# Fitting a nanobody to a NIPSNAP β-sheet

An exposed β-sheet poses a mixed chemical problem: a binder must cover hydrophobic side chains while accommodating the charges and backbone polar groups around them. Here the sheet and its adjoining loops belong to a NIPSNAP domain-containing protein, and the binder is a nanobody. All structures and binding effects, however plausible, are computed rather than measured.

Target sequence: MTITVFIRYRIDPHQRDVFEAYAKRWLSIIPRCGGDLIGYFMPHEGTNDVAYGLISFDSLAAYERYRAILRGDAEGRANFALAEEHKLILGEERTFLRNVVAAQ

Starting nanobody: QVQLQESGGGLVQPGGSLRLSCAASGSISSENPVGWYRQAPGKQREPVAISPEGRGNMYAEPVKGRFTISRDNAQNKVYLQMNSLKPEDTAVYYCWLIKLGVKIMSWGQGTQVTVSS

The predicted pose of the binder on its target:
Amino acid sequence: MTITVFIRYRIDPHQRDVFEAYAKRWLSIIPRCGGDLIGYFMPHEGTNDVAYGLISFDSLAAYERYRAILRGDAEGRANFALAEEHKLILGEERTFLRNVVAAQ
Amino acid sequence: QVQLQESGGGLVQPGGSLRLSCAASGSISSENPVGWYRQAPGKQREPVAISPEGRGNMYAEPVKGRFTISRDNAQNKVYLQMNSLKPEDTAVYYCWLIKLGVKIMSWGQGTQVTVSS
Repeated sequence: MTITVFIRYRIDPHQRDVFEAYAKRWLSIIPRCGGDLIGYFMPHEGTNDVAYGLISFDSLAAYERYRAILRGDAEGRANFALAEEHKLILGEERTFLRNVVAAQ
Repeated sequence: QVQLQESGGGLVQPGGSLRLSCAASGSISSENPVGWYRQAPGKQREPVAISPEGRGNMYAEPVKGRFTISRDNAQNKVYLQMNSLKPEDTAVYYCWLIKLGVKIMSWGQGTQVTVSS
């Protein structure tokens, strides 16, 4: 069953540029680890402390394999450490969605 | 289940405009995040735009200032106005919708946009 992880980030609005760099590193890392990255949406005008990410997987099992690969990835670990060191992410809400495609 | 159908794609010259439409078979409320992504042959999916509930619209960097997402919840439609089109915008465009309460994401079959002289 195909799923999408919908992530709503509450970020430090004084570090939006750091969050952008963090997200840009994921653009190569996530696909290499098996995630189907739909993308990141960054704060600009209006609300300045919210960002979104969407990553799809063929199943929950594929998601679990992805997480294991990601934990072993040196660049992935470095990117997580960057976010932790800067206290970049103030909160994170992950919603696991079933994907539905239009029937033929 | 909500089904989505994109339309409004086509062939357009550089600098031209297109308006994509996405018709939903069920109700859309302001609480449902909606958006667009695109995929060109041989490339990864790219984000285009999101209209999250009550948060203001957000756009991917390559389309900022040129594309506008909007929605008409009364008619169950989502739109993407695309201005100042470039050859790099050539792709299949897909709309999507998330119903957070039932944890479902829906997207359609896509509509082709080709920007060429």

Numbering is sequential along each chain, not by an antibody scheme. Every mutation is made in the current lead, the best nanobody so far, whose binding loops are CDR1, CDR2 and CDR3.

## 1. Pro33→Val, Arg55→Gly, Ile104→Val

Pro33 in CDR1 rests on target Phe6, Arg55 in CDR2 has no lasting contact, and Ile104 in CDR3 touches target Arg98 and Val100. Modelled in complex with the target, the variant is seemingly a stronger binder, and it becomes the current lead.

Val33 keeps target Phe6, while Val104 keeps only target Val100. Framework Trp107 replaces binder Tyr37 against target Ile38. These shifts do not clearly explain the gain.

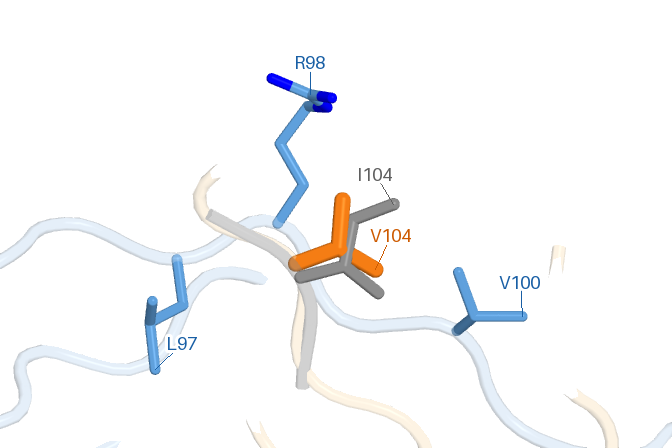
Ile104→Val, with the old side chain gray, the new one orange, and target Leu97, Arg98 and Val100 blue. In every panel, a dashed line is a polar contact in that particular model; only those that persist from model to model count as bonds in the text.

## 2. Val102→Pro, Val104→Phe, Met105→Tyr

In CDR3, Val102 lacks a steady partner and Val104 touches target Val100. Met105 lies against target Thr4, Leu54 and Leu97, forming backbone hydrogen bonds with Arg98 and Val100. We would expect this variant to bind far more weakly than the current lead.

No reliable pose emerges. Two new rings may crowd the paired strands, or proline may distort the approach to them.

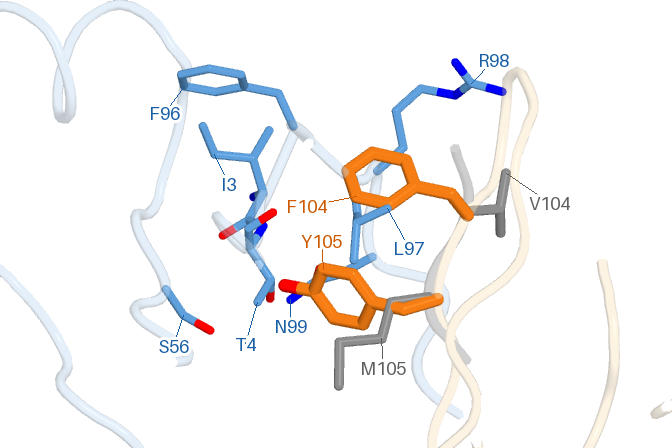
Met105→Tyr and Val104→Phe, overlaid on the lead's pose near target Thr4, Leu97 and Arg98.

## 3. Ile50→Tyr, Leu100→Ile, Val102→Thr

Ile50 in CDR2 meets the target's aromatic patch of Phe6, Phe41 and Tyr52. In CDR3, Leu100 also touches that Phe6, while Val102 is unengaged. This variant of the lead is predicted to be a much weaker binder.

Its placement is uncertain, so a poorer fit around target Phe6 is only a conjecture.

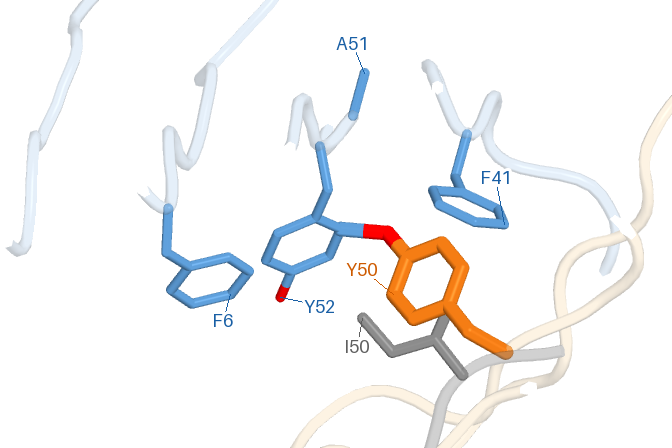
Ile50→Tyr with target Phe6, Phe41 and Tyr52.

## 4. Pro52→Arg

Pro52 in CDR2 sits against target Tyr52. In the modelled complex, the variant appears to be a far weaker binder.

The arginine lies close to target Arg8. Repulsion between the positive charges is a likely cost, perhaps compounded by the loss of proline's ring.

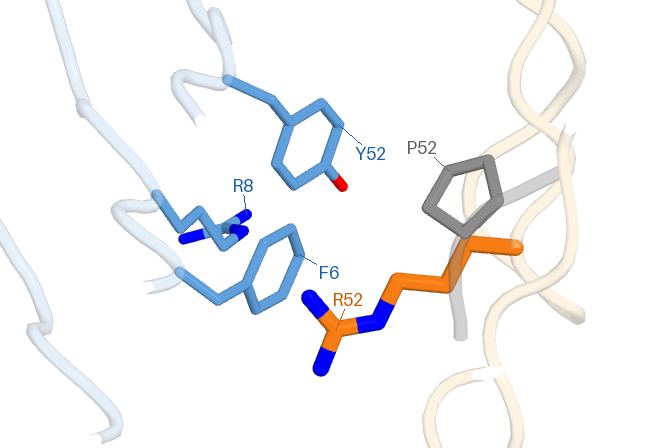
Pro52→Arg beside target Phe6, Arg8 and Tyr52.

## 5. Pro52→Val

The same proline, resting on target Tyr52, now becomes a small, branched hydrophobic residue. We would expect weaker binding than the current lead's.

Valine still reaches target Tyr52, and framework Gln109 gains contact with target Gln104. Since a neutral replacement also falls short, proline's shape or backbone restraint probably matters.

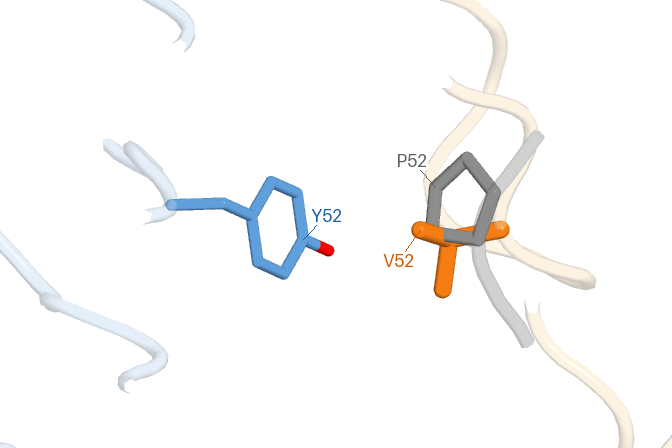
Pro52→Val next to target Tyr52.

## 6. Val33→Tyr, Asn57→Leu, Ile98→Arg

Val33 touches target Phe6, Asn57 in CDR2 has no steady partner, and Ile98 in CDR3 covers target Phe6 and Leu97. Relative to the lead, this is computed to be a much weaker binder.

The model cannot place it with confidence. Burying arginine's charge on a hydrophobic surface is plausibly costly, and tyrosine could crowd the same spot.

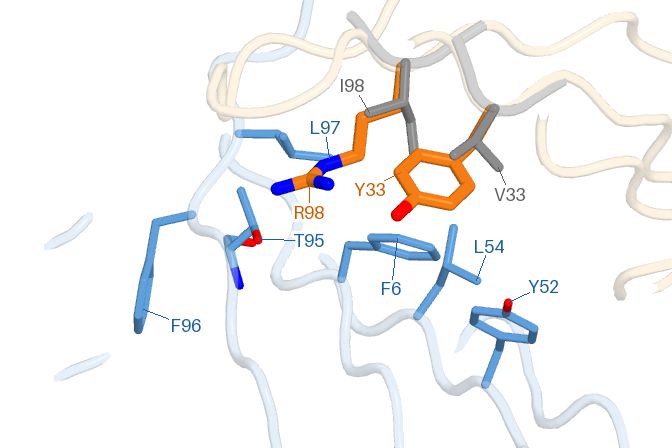
Ile98→Arg and Val33→Tyr, overlaid on the lead's pose near target Phe6, Leu54 and Leu97.

## 7. Met58→Val, Leu100→Val, Ser106→Gly

Met58 in CDR2 spans target Phe41, Met42, Pro43 and Tyr52. Leu100 touches target Phe6, and Ser106 in CDR3 grazes target Val100. Modelled with the target, the variant seems a far weaker binder.

Val58 retains only target Phe41 and Met42, the binder's new Val100 scarcely reaches target Phe6 and Thr95, and Gly106 remains marginal. The shorter side chains probably leave hydrophobic surface uncovered.

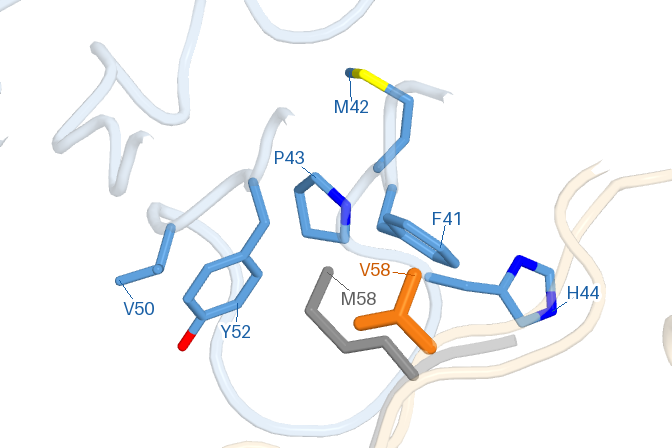
Met58→Val with target Phe41, Met42, Pro43 and Tyr52.

## 8. Ile98→Leu, Leu100→His, Lys103→Arg

Ile98 and Leu100 share target Phe6, with Ile98 also on target Leu97. Lys103, further along CDR3, touches target Thr95 and pairs backbones with target Arg98. We would expect binding far below the current lead's.

No dependable complex results. Altered branching and a more polar histidine may spoil the hydrophobic fit, but the three effects cannot be separated.

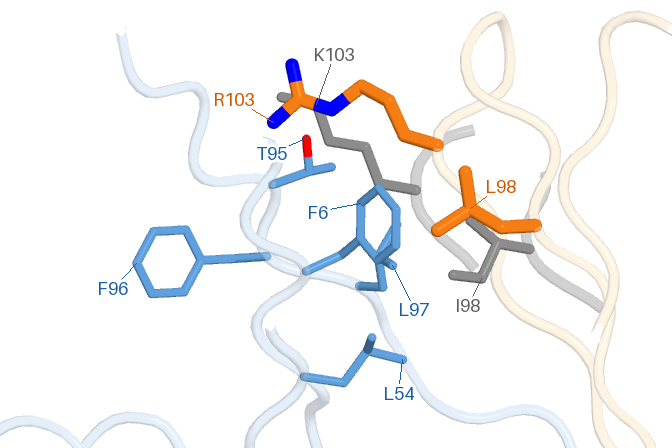
Lys103→Arg and Ile98→Leu near target Phe6, Thr95 and Leu97.

## 9. Met58→Glu

Met58, lying across target Phe41, Met42, Pro43 and Tyr52, becomes an acidic residue of similar length. This variant is a stronger predicted binder than the lead and takes its place.

Glu58 rests on target Pro43 and His44 and hydrogen-bonds to the backbone of His44, Glu45, Gly46 and Thr47. Binder Asn57 gains a backbone hydrogen bond with target Gly46, and binder Tyr59 meets target Glu45. The target loop probably cradles the carboxylate with its amide NH groups, which neither methionine nor valine could satisfy as well.

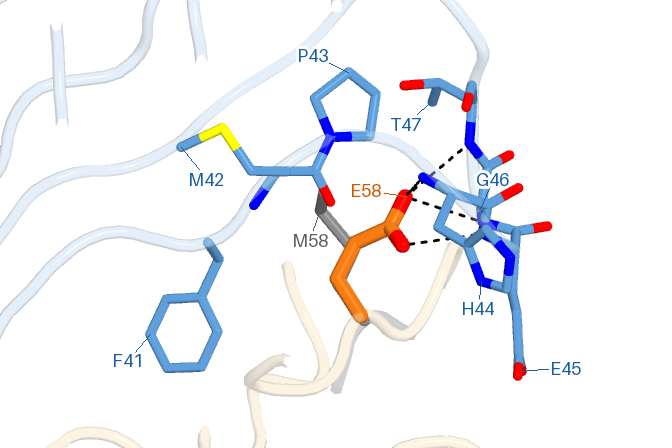
Met58→Glu alongside target residues Phe41 through Thr47.

## 10. Ile50→Trp, Tyr59→Phe, Val104→Ile

Ile50 contacts target Phe41 and Tyr52, Tyr59 in CDR2 touches target Glu45, and Val104 touches target Val100. As modelled, the variant is seemingly a weaker binder.

Trp50 adds target Met42 and Ile104 adds target Arg98, but Phe59 only brushes target His44. Among other shifts, binder Val33 leaves target Phe6 and binder Asn57 loses its bond to target Gly46. The added bulk may gain some contacts by displacing better ones.

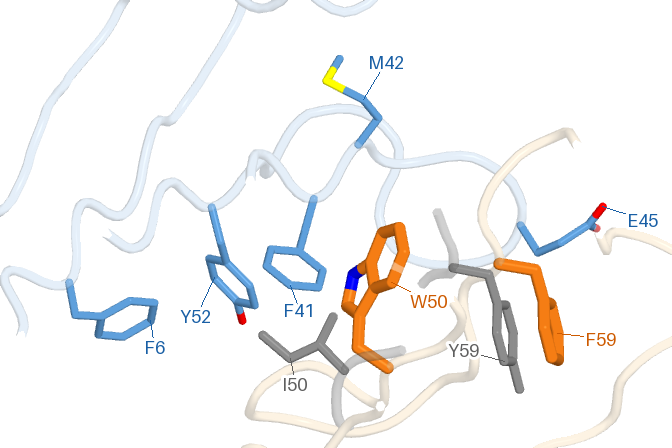
Ile50→Trp and Tyr59→Phe with target Phe41, Met42, Glu45 and Tyr52.

## 11. Gly54→Ile, Asn57→Pro, Met105→Ile

Gly54 in CDR2 has no steady contact, and Asn57 bonds to the backbone of target Gly46. Met105 covers target Thr4, Leu54 and Leu97 while pairing with Arg98 and Val100. We would expect stronger binding than the current lead's, and all three mutations are carried forward.

Pro57 and Ile105 preserve those backbone bonds. Ile105 trades target Leu54 for Asn99, and Ile54 grazes target Tyr52. Binder Glu53 gains a salt bridge with target Arg8, while framework Trp107 exchanges target Val101 for Thr4. A stiffer CDR2 may help, though no single mutation can be credited.

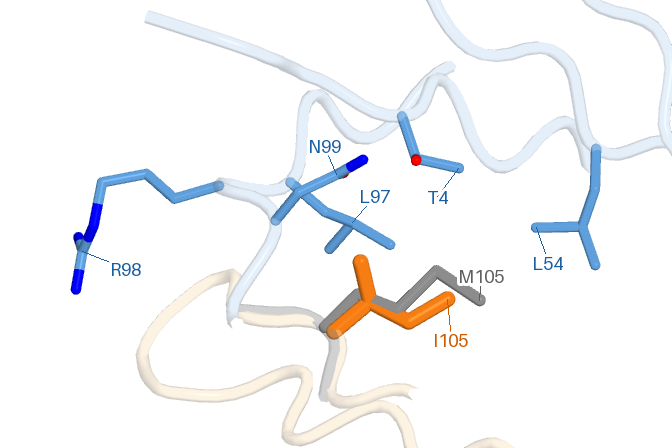
Met105→Ile among target Thr4, Leu54, Leu97 and Asn99.

## 12. Lys103→Glu

Lys103 leans on target Thr95 and pairs backbones with target Arg98. Its charge-reversed variant is predicted to bind the target much more weakly than the lead.

The backbone bond survives, but the Thr95 contact goes. Over in CDR2, Pro57 loses its bond to target Gly46, and Glu58 its bonds to target Glu45 and Gly46. The mutation may therefore shift how the whole nanobody sits.

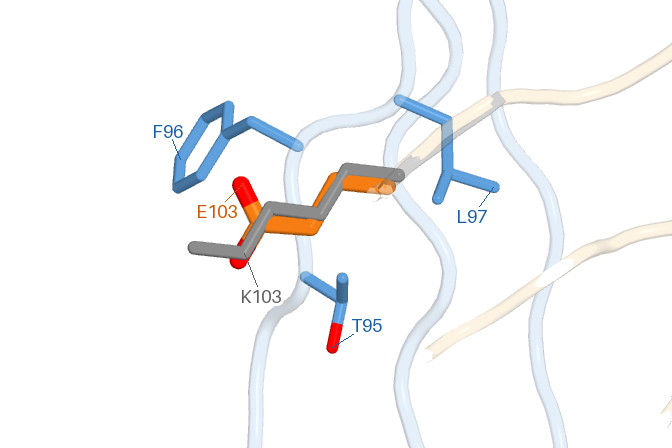
Lys103→Glu beside target Thr95, Phe96 and Leu97.

## 13. Glu58→Phe, Lys103→Phe, Ile105→Trp

Glu58 grips the target's His44–Thr47 loop, while Lys103 and Ile105 lie along its Thr95–Val100 strand. Modelled with the target, this variant appears a far weaker binder.

Its pose is unresolved. Phenylalanine cannot reproduce the carboxylate's hydrogen bonds, and tryptophan may be too large beside the strand.

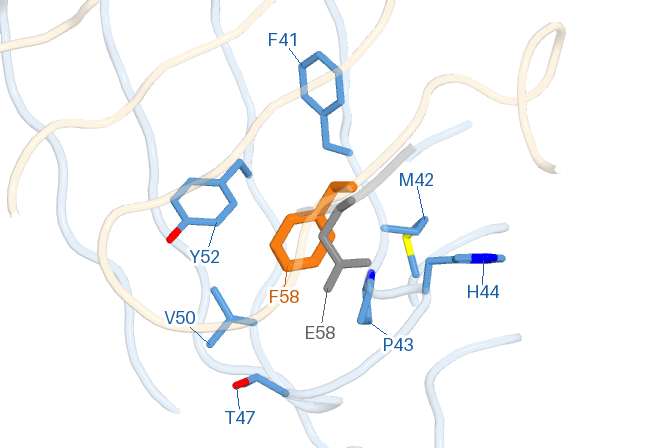
Glu58→Phe with target Pro43, His44 and Thr47.

## 14. Gly55→Ala, Val102→Asp, Ser106→Gly

Gly55 has no stable partner, while Val102 and Ser106 only skim target Arg98 and Val100, respectively. We would expect binding to be weaker than the current lead's.

Ala55 grazes target Thr47 and Tyr52, Gly106 stays peripheral, and Asp102 finds no steady contact, even with target Arg98. Binder Lys103 loses target Thr95, perhaps reflecting a less settled CDR3.

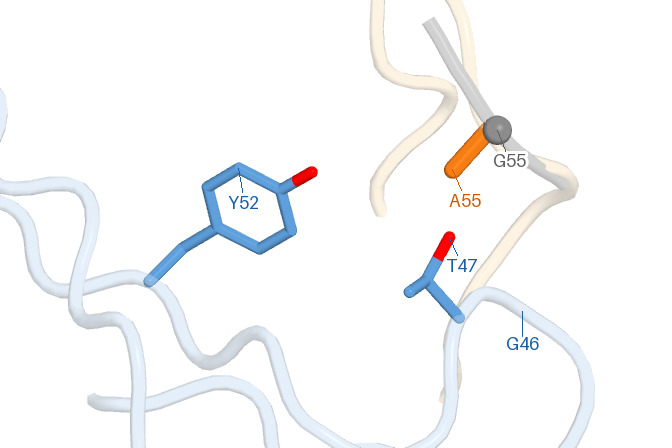
Gly55→Ala near target Gly46, Thr47 and Tyr52.

## 15. Ile50→Phe, Pro57→Ser, Lys103→Tyr

Ile50 covers the aromatic patch, Pro57 bonds to target Gly46, and Lys103 engages target Thr95 and Arg98. This variant of the lead is computed to be a much weaker binder.

Tyr103 keeps lysine's contacts, but Phe50 and binder Val33 both lose target Phe6. Ser57 merely brushes target His44, and binder Glu58 loses its bonds to target Glu45 and Gly46. CDR2 seems displaced, though Lys103→Glu alone breaks the same loop bonds, so position 103 may contribute.

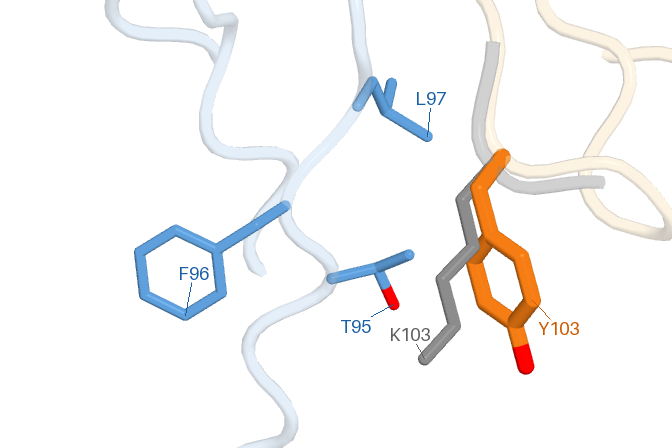
Lys103→Tyr with target Thr95, Phe96 and Leu97.

## 16. Ile50→Ser, Glu53→Tyr, Pro57→Thr

Within CDR2, Ile50 meets the aromatic patch, Glu53 pairs with target Arg8, and Pro57 bonds to target Gly46. The modelled variant is seemingly a far weaker binder.

No trustworthy arrangement is found. Removing hydrophobic bulk, a complementary charge and a backbone restraint together probably undermines this loop's hold.

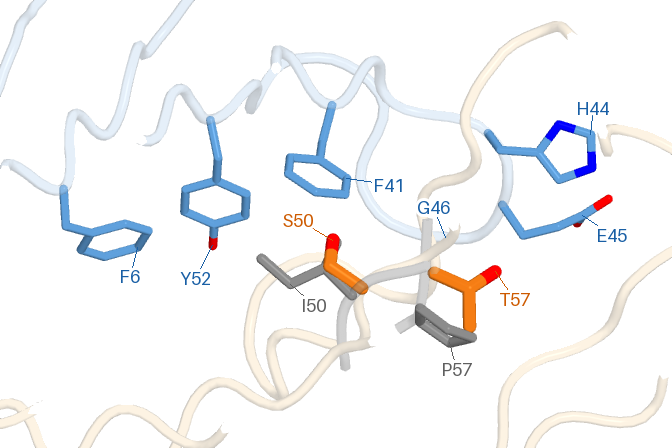
Ile50→Ser and Pro57→Thr near target Phe6, Phe41, Gly46 and Tyr52.

## What the target asks of a binder

The best design is variant 11, predicted to bind far better than the start. It carries Pro33→Val, Gly54→Ile, Arg55→Gly, Asn57→Pro, Met58→Glu, Ile104→Val and Met105→Ile.

Final nanobody: QVQLQESGGGLVQPGGSLRLSCAASGSISSENVVGWYRQAPGKQREPVAISPEIGGPEYAEPVKGRFTISRDNAQNKVYLQMNSLKPEDTAVYYCWLIKLGVKVISWGQGTQVTVSS

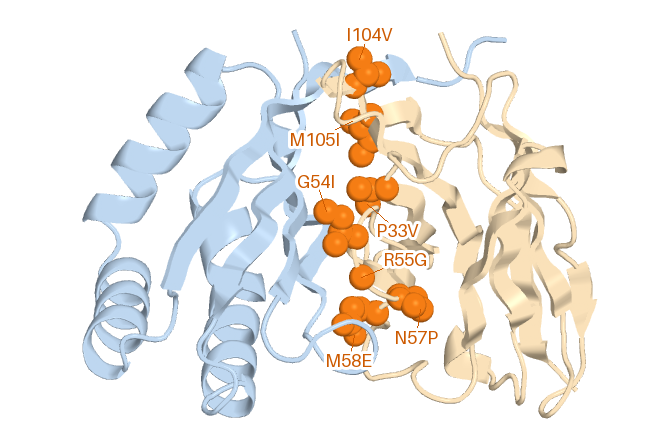
The final complex, with the target pale blue, the binder pale orange and side chains that differ from the start as orange spheres.

The predictions favor moderately sized aliphatic side chains over the target's aromatic patch, supplied by binder Val33, Ile50, Ile98 and Leu100, with Pro52 against target Tyr52. They also favor a CDR3 that pairs backbones with target Arg98 and Val100, with binder Lys103 on target Thr95 and binder Ile105 on target Thr4 and Leu97.

At the polar margin, they favor glutamate at binder position 58, hydrogen-bonded to the target's His44–Thr47 backbone. This is the only gain traced to a single mutation. The backbone bond of binder Pro57 and the salt bridge from binder Glu53 to target Arg8 accompany it.

The clearest things to avoid are arginine at binder position 52, near target Arg8, and glutamate at binder position 103. Aromatic residues at binder positions 50 and 105, a charge at 98 and shortened side chains at 58 and 100 are also disfavored, though that evidence comes only from combined mutations.